Scientist: The target is a bacterial calcium binding protein: MTPPNRAALAALVAEATVDCYNDSECVTGFYTMLDEHLVLPFQTFVSGTEVTVSGIDLTAEECIAVICVRGQWRQRIPILDLPLPTPPPAGAQWVEAYRHWLR

The starting design is a 74-residue minibinder: RALSRRDERSFPFFAAATGRWYRIRTRRDGENWVIELSEIDGSREIPIATYVFPDEEARRGKRAIIRAAFRGLR

This is the structural model for those sequences.
Amino acid sequence: MTPPNRAALAALVAEATVDCYNDSECVTGFYTMLDEHLVLPFQTFVSGTEVTVSGIDLTAEECIAVICVRGQWRQRIPILDLPLPTPPPAGAQWVEAYRHWLR
Amino acid sequence: RALSRRDERSFPFFAAATGRWYRIRTRRDGENWVIELSEIDGSREIPIATYVFPDEEARRGKRAIIRAAFRGLR
Repeated sequence: MTPPNRAALAALVAEATVDCYNDSECVTGFYTMLDEHLVLPFQTFVSGTEVTVSGIDLTAEECIAVICVRGQWRQRIPILDLPLPTPPPAGAQWVEAYRHWLR
Repeated sequence: RALSRRDERSFPFFAAATGRWYRIRTRRDGENWVIELSEIDGSREIPIATYVFPDEEARRGKRAIIRAAFRGLR
């Protein structure tokens, strides 16, 4: 998969933020694109431990987080702190657009 | 048919056009998803609308509901 260039990222940002008038709405907008398009489940490694990413949430603190599971262990990790696997899951361009928007 | 608590998800969000906080609650009901929109007023949740979508439409439907709130629920 070719990494998105700046023009492609800007287009994704524009789509995610349609009808948004402040940062809170923009974060919610990115959540909706990730909820719709990021294909779950997928596996990745966090601090050397394989975990399954099984869900995505928006918290009351306006953080987009993923639900990571391993056995009975379950943790929310901010999506921007999650190492993406190689190859990345379908929909990962929305993670990169969100990261770009926050810069 | 009884609803599973494991299928329910909920999150709050703010809409500037109305100046209000909302909550989306999503649960599975058979082959459909039920999406409930409420206004958050302190510790109270005031029901606004309930939507029912088939599984393949539910995520797009949720996005549309949220964007309608951003436009003042129009």

Where does it sit?

Colleague: Against target helices bearing T28, Y31, T32 and acidic E25, D35 and E36, reaching the D19–N22 loop and the L58–E62 stretch. All structures and binding effects here are computed predictions, not laboratory measurements.

Scientist: The first step mutates the binder with F14K and F70M. Strand residue F14 grazes target N22, S24 and E25; helical F70 rests against target D19, C20, E25 and T28. Would you expect a looser hold?

Colleague: No, the predicted hold tightens, making this the incumbent. K14 forms backbone hydrogen bonds with target N22 and S24, while M70 keeps E25 and T28. Lysine may suit these acidic surroundings, though either mutation could be responsible.

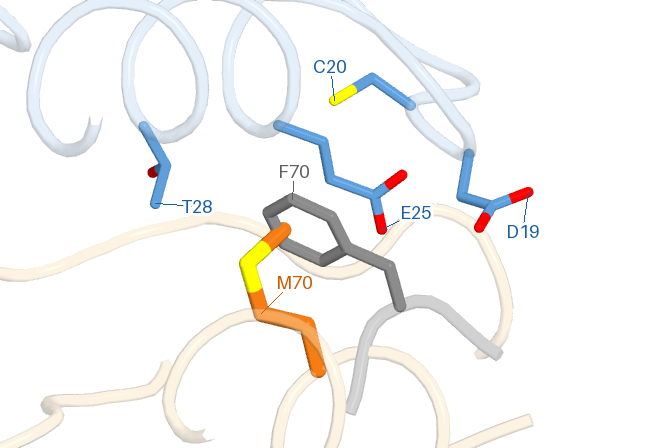
F70M, old side chain gray and new orange, with target D19, C20, E25 and T28 in blue. These views use one predicted model apiece and draw its polar contacts as dashes; the description keeps to bonds found in a majority of the models.

Scientist: R59K changes a loop residue with no lasting partner, and M70F replaces the methionine against target E25 and T28. Does the binder hold on differently?

Colleague: Yes, it is predicted to lose some hold. K59 reaches target D35 and E36, and F70 adds C20, but the binder loses contacts with target Y21, N22 and T32, perhaps outweighing those gains.

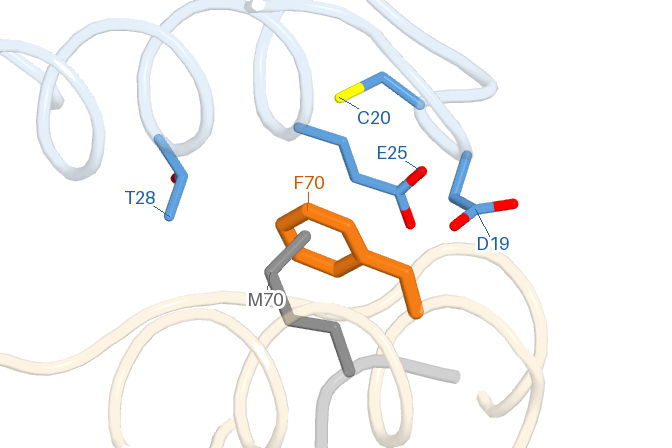
M70F beside target D19, C20, E25 and T28.

Scientist: Binder loop residue A16 touches target Y21, N22 and E25; helical R63 touches T32 and M33 and salt-bridges target E36. How does binding shift with A16H and R63N?

Colleague: Downward, in the prediction. H16 keeps target Y21 and E25, and N63 touches T32 and hydrogen-bonds to D35. However, the binder moves and its K14 backbone bonds disappear, which may explain the decline.

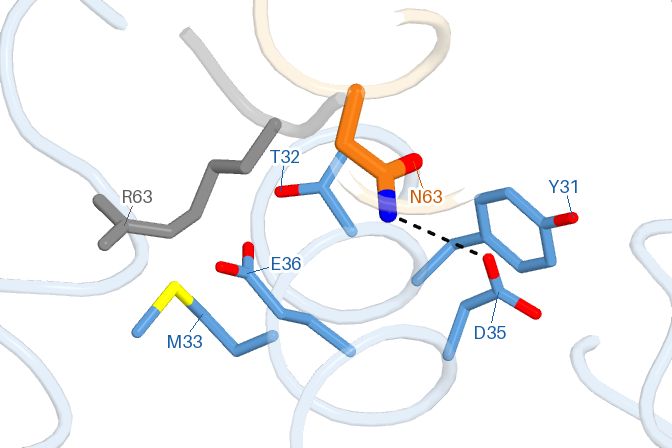
R63N with target Y31, T32, M33, D35 and E36.

Scientist: Strand residue W21 leans on target E62, while helical R67 hydrogen-bonds to target T32 and the backbone of target E15, A16 and G29. Are W21R and R67I likely to make the binder stickier?

Colleague: No, it is predicted to be far less sticky, and it cannot be placed reliably. Losing the aromatic contact, the hydrogen bonds or both could be the cause.

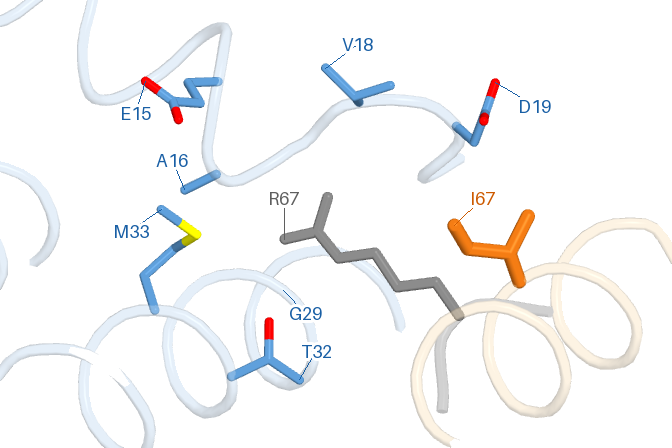
R67I overlaid on the earlier pose, near target E15, A16, G29 and T32.

Scientist: Strand residue A15 skims target N22 and E25, and terminal R74 lies against target Y21. Describe the change in predicted affinity from A15S with R74K.

Colleague: Predicted affinity holds steady, so the incumbent stays. S15 skims the same pair and K74 has no stable partner, suggesting that the lost contact contributes little.

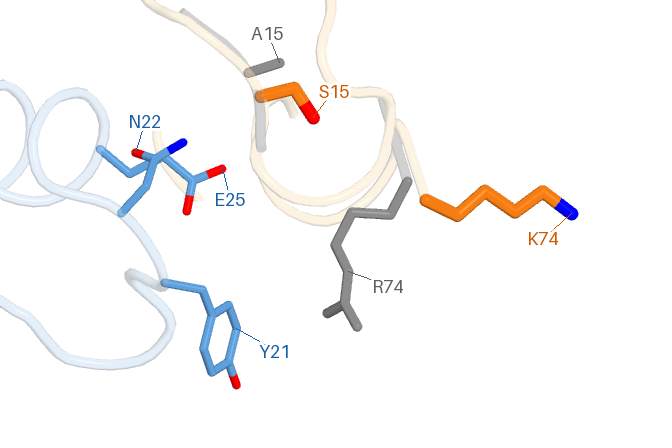
R74K and A15S with target Y21, N22 and E25.

Scientist: Is R59K alone, at that unengaged loop position, worse at binding than the incumbent?

Colleague: No, they are predicted to be comparable, and it isn't kept. K59 touches target E36, while binder R67 loses its bonds to G29 and T32. This points to M70F as the likelier liability in their earlier pairing.

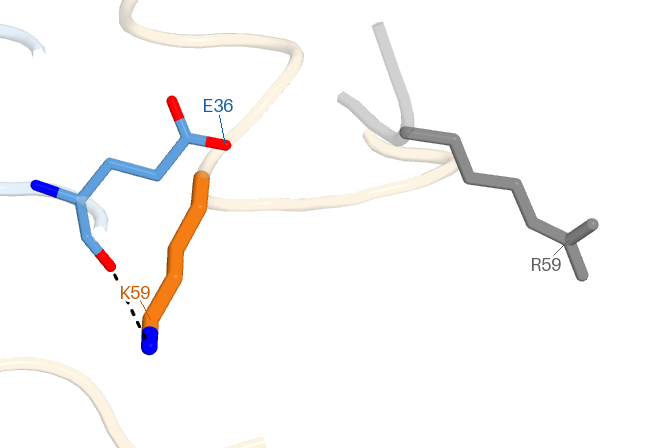
R59K near target E36, with the old binder overlaid on the new pose.

Scientist: On the first strand, S10 brushes target L58, and A15 brushes N22 and E25. Would you expect S10Y with A15Y to loosen the hold?

Colleague: Yes, the predicted hold loosens greatly, with no trustworthy arrangement. Position 15 tolerates serine and may lack room for tyrosine, but S10Y could equally be at fault.

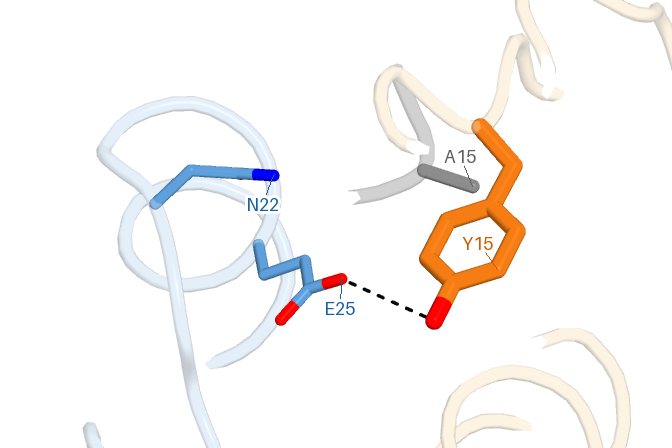
A15Y beside target N22 and E25.

Scientist: K14 has backbone bonds with target N22 and S24. If we swap in K14N, does the binder hold on differently?

Colleague: Not really; the modelled hold is similar, and lysine stays. N14 keeps both bonds and adds another to target N22, so positive charge seems dispensable here.

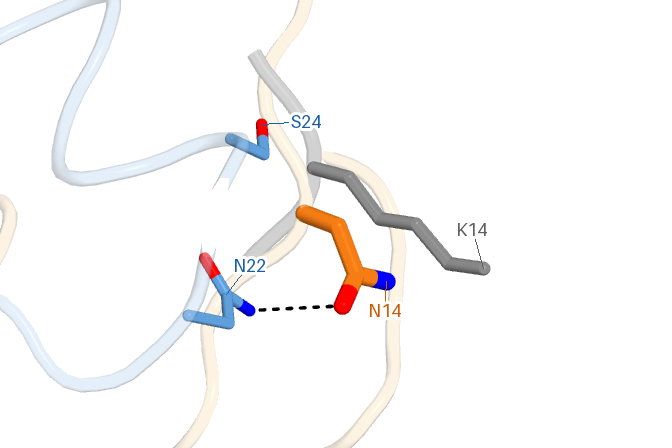
K14N beside target N22 and S24.

Scientist: Binder A16 nestles against target Y21 and N22, with a backbone bond to E25. How does binding shift, if at all, with A16S?

Colleague: Predicted binding doesn't shift, and alanine stays. Serine adds a hydrogen bond to target E25 but gives up N22, plausibly an even trade.

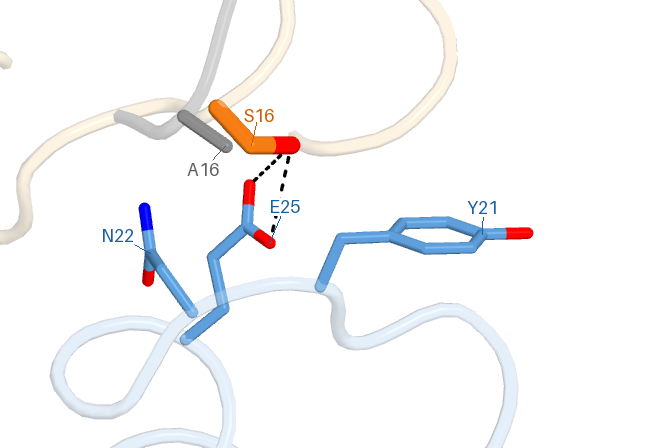
A16S with target Y21, N22 and E25.

Scientist: Is R74K alone, where arginine meets target Y21, likely to make the binder stickier?

Colleague: No, expected stickiness is unchanged, as is the incumbent. Here lysine keeps the Y21 contact, presumably because either long side chain can lie against the ring.

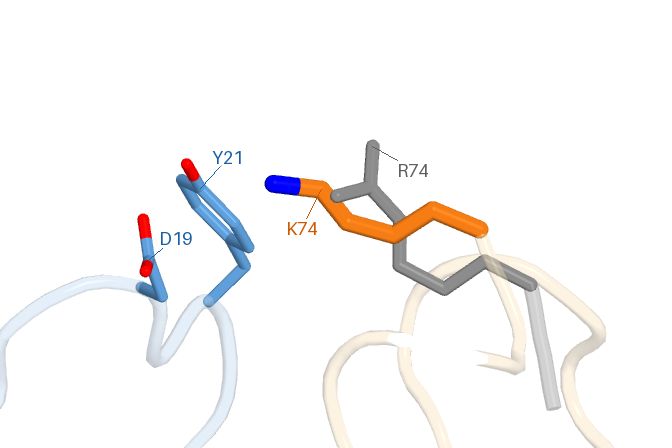
R74K near target D19 and Y21.

Scientist: Strand residue F11 sits among target T28, Y31 and L58, and binder A16 against Y21, N22 and E25. What happens to predicted affinity with F11Y and A16L?

Colleague: Predicted affinity falls sharply, and no dependable placement emerges. Burying a hydroxyl at position 11 may be costly, or leucine may crowd the target loop; this step cannot separate the two.

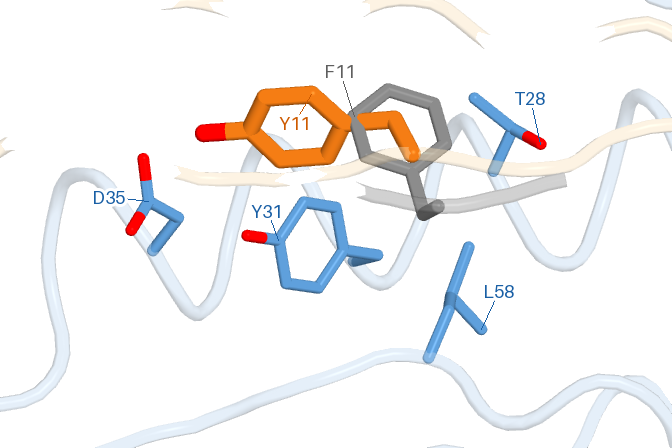
F11Y overlaid on the earlier pose, with target T28, Y31, D35 and L58.

Scientist: Strand residue P12 contacts target T59 and A60, and M70 contacts E25 and T28. Is P12S with M70K worse at binding than the incumbent?

Colleague: Yes, it is predicted to be worse. S12 only grazes target L58. K70 hydrogen-bonds to target T28 and the E25 backbone, but the binder moves and its I66 and R67 lose contacts. The new polar bonds may not repay the lost nonpolar packing.

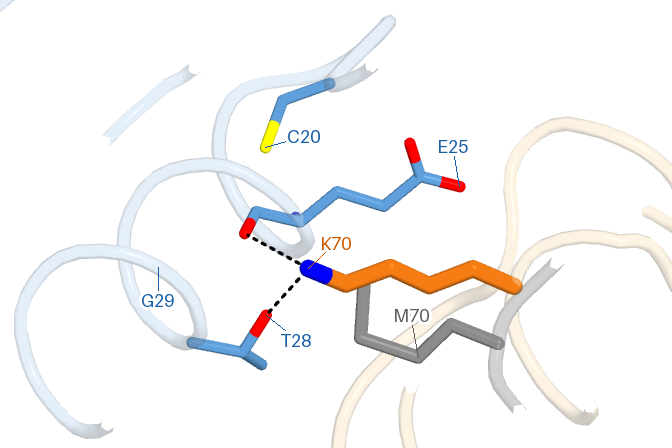
M70K with target C20, E25, T28 and G29.

Scientist: Now R59K, at the unengaged loop position, comes with K62L, replacing a helical lysine that salt-bridges target D35. Would you expect a looser hold?

Colleague: No, the predicted hold tightens, and both mutations carry forward. K59 stays unengaged and L62 just brushes D35. Binder F13 gains target T28, and R63 swaps its bridge to target E36 for the E15 backbone, while binder R67 loses bonds. Since R59K alone is neutral, K62L probably drives the gain, perhaps by letting the helix settle differently.

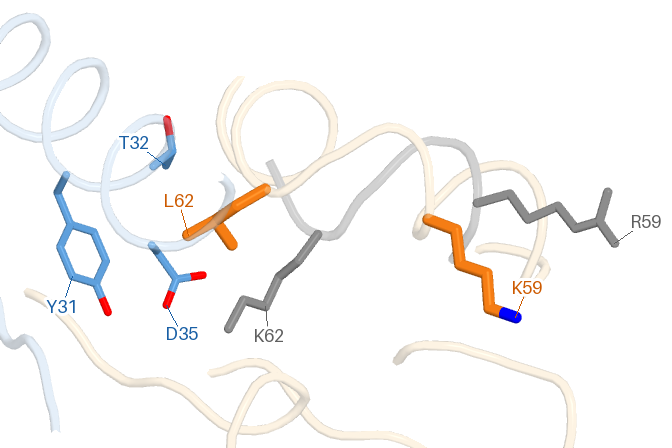
K62L and R59K with target Y31, T32 and D35.

Scientist: On that helix, I66 now only skims target T32. Does the binder hold on differently with I66E?

Colleague: Yes, it is predicted to hold on far better, and becomes the incumbent. E66 also only skims T32, so its own contacts don't explain this. Elsewhere, binder R9 and F11 gain target T32, and R9 salt-bridges target E36. Glutamate might help position the binder's arginines, but that is conjecture.

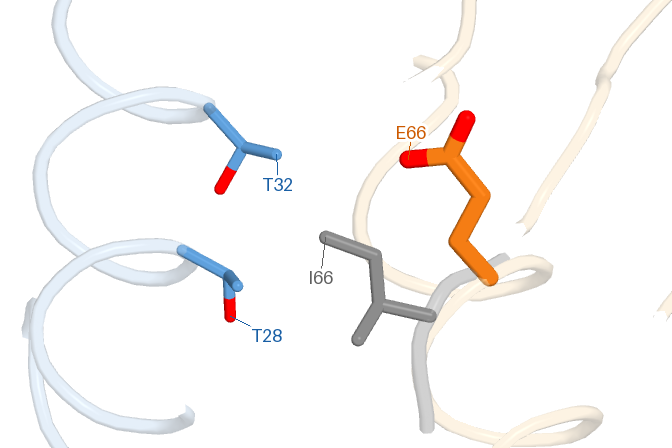
I66E near target T28 and T32.

Scientist: The binder's own E36, on its third strand, has no regular target partner, and M70 now lightly touches target E25 and T28. How does binding shift with E36T and M70F?

Colleague: Steeply downward, as modelled. F70 presses against E25 and T28, but binder R6 and R71 lose salt bridges to target D35 and D19, and binder R63 loses its bond to T32. The rigid ring may unseat the helix, although E36T could contribute.

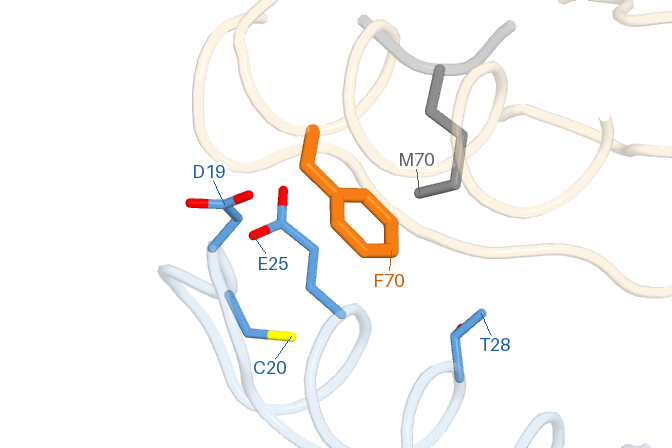
M70F with target D19, C20, E25 and T28, the old binder overlaid on the new pose.

Scientist: Is K14L, where lysine has backbone bonds with target N22 and S24, likely to make the binder stickier?

Colleague: No, it is predicted to be much less sticky, with no credible docking. Leucine has the same backbone groups, yet the bonds appear only with lysine or asparagine, suggesting this spot needs a polar side chain.

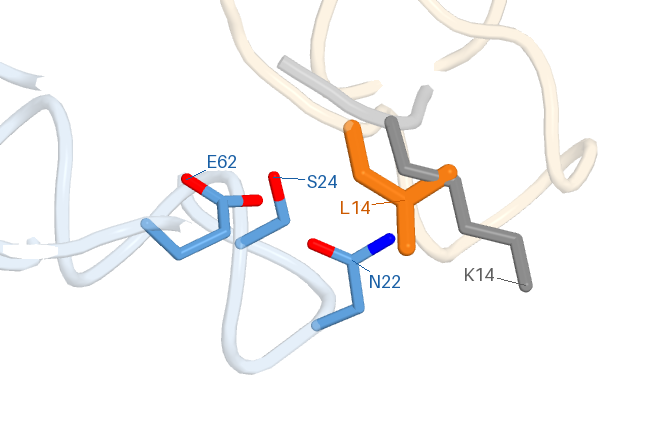
K14L overlaid on the earlier pose, with target N22, S24 and E62.

Scientist: Which design comes out best overall?

Colleague: The one carrying F14K, R59K, K62L, I66E and F70M, predicted to bind far better than the start, with a confidently modelled interface: RALSRRDERSFPFKAAATGRWYRIRTRRDGENWVIELSEIDGSREIPIATYVFPDEEAKRGLRAIERAAMRGLR

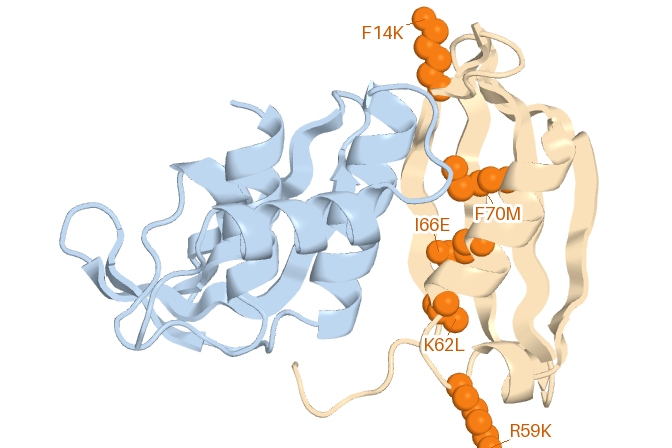
The final complex, target pale blue and binder pale orange, with side chains that differ from the start as orange spheres.

Scientist: So what does this target want from a binder?

Colleague: The predictions favor nonpolar packing bordered by arginines. Binder F11 covers target T28, Y31, T32 and L58, P12 meets L58 through A60, and W21 meets E62. Binder R6 and R9 pair with the target's D35/E36 patch, R71 and R74 pair with D19, and R63 hydrogen-bonds to T32 and the backbone of target E15 and A16.

On the binder, they also favor a polar residue at 14, small ones at 15 and 16, leucine at 62, glutamate at 66 and probably methionine at 70. They argue against leucine at 14. More tentatively, because those mutations come in pairs, they argue against bulk at 15 or 16, phenylalanine or lysine at 70, and replacing S10, F11, P12, W21, R63 or R67.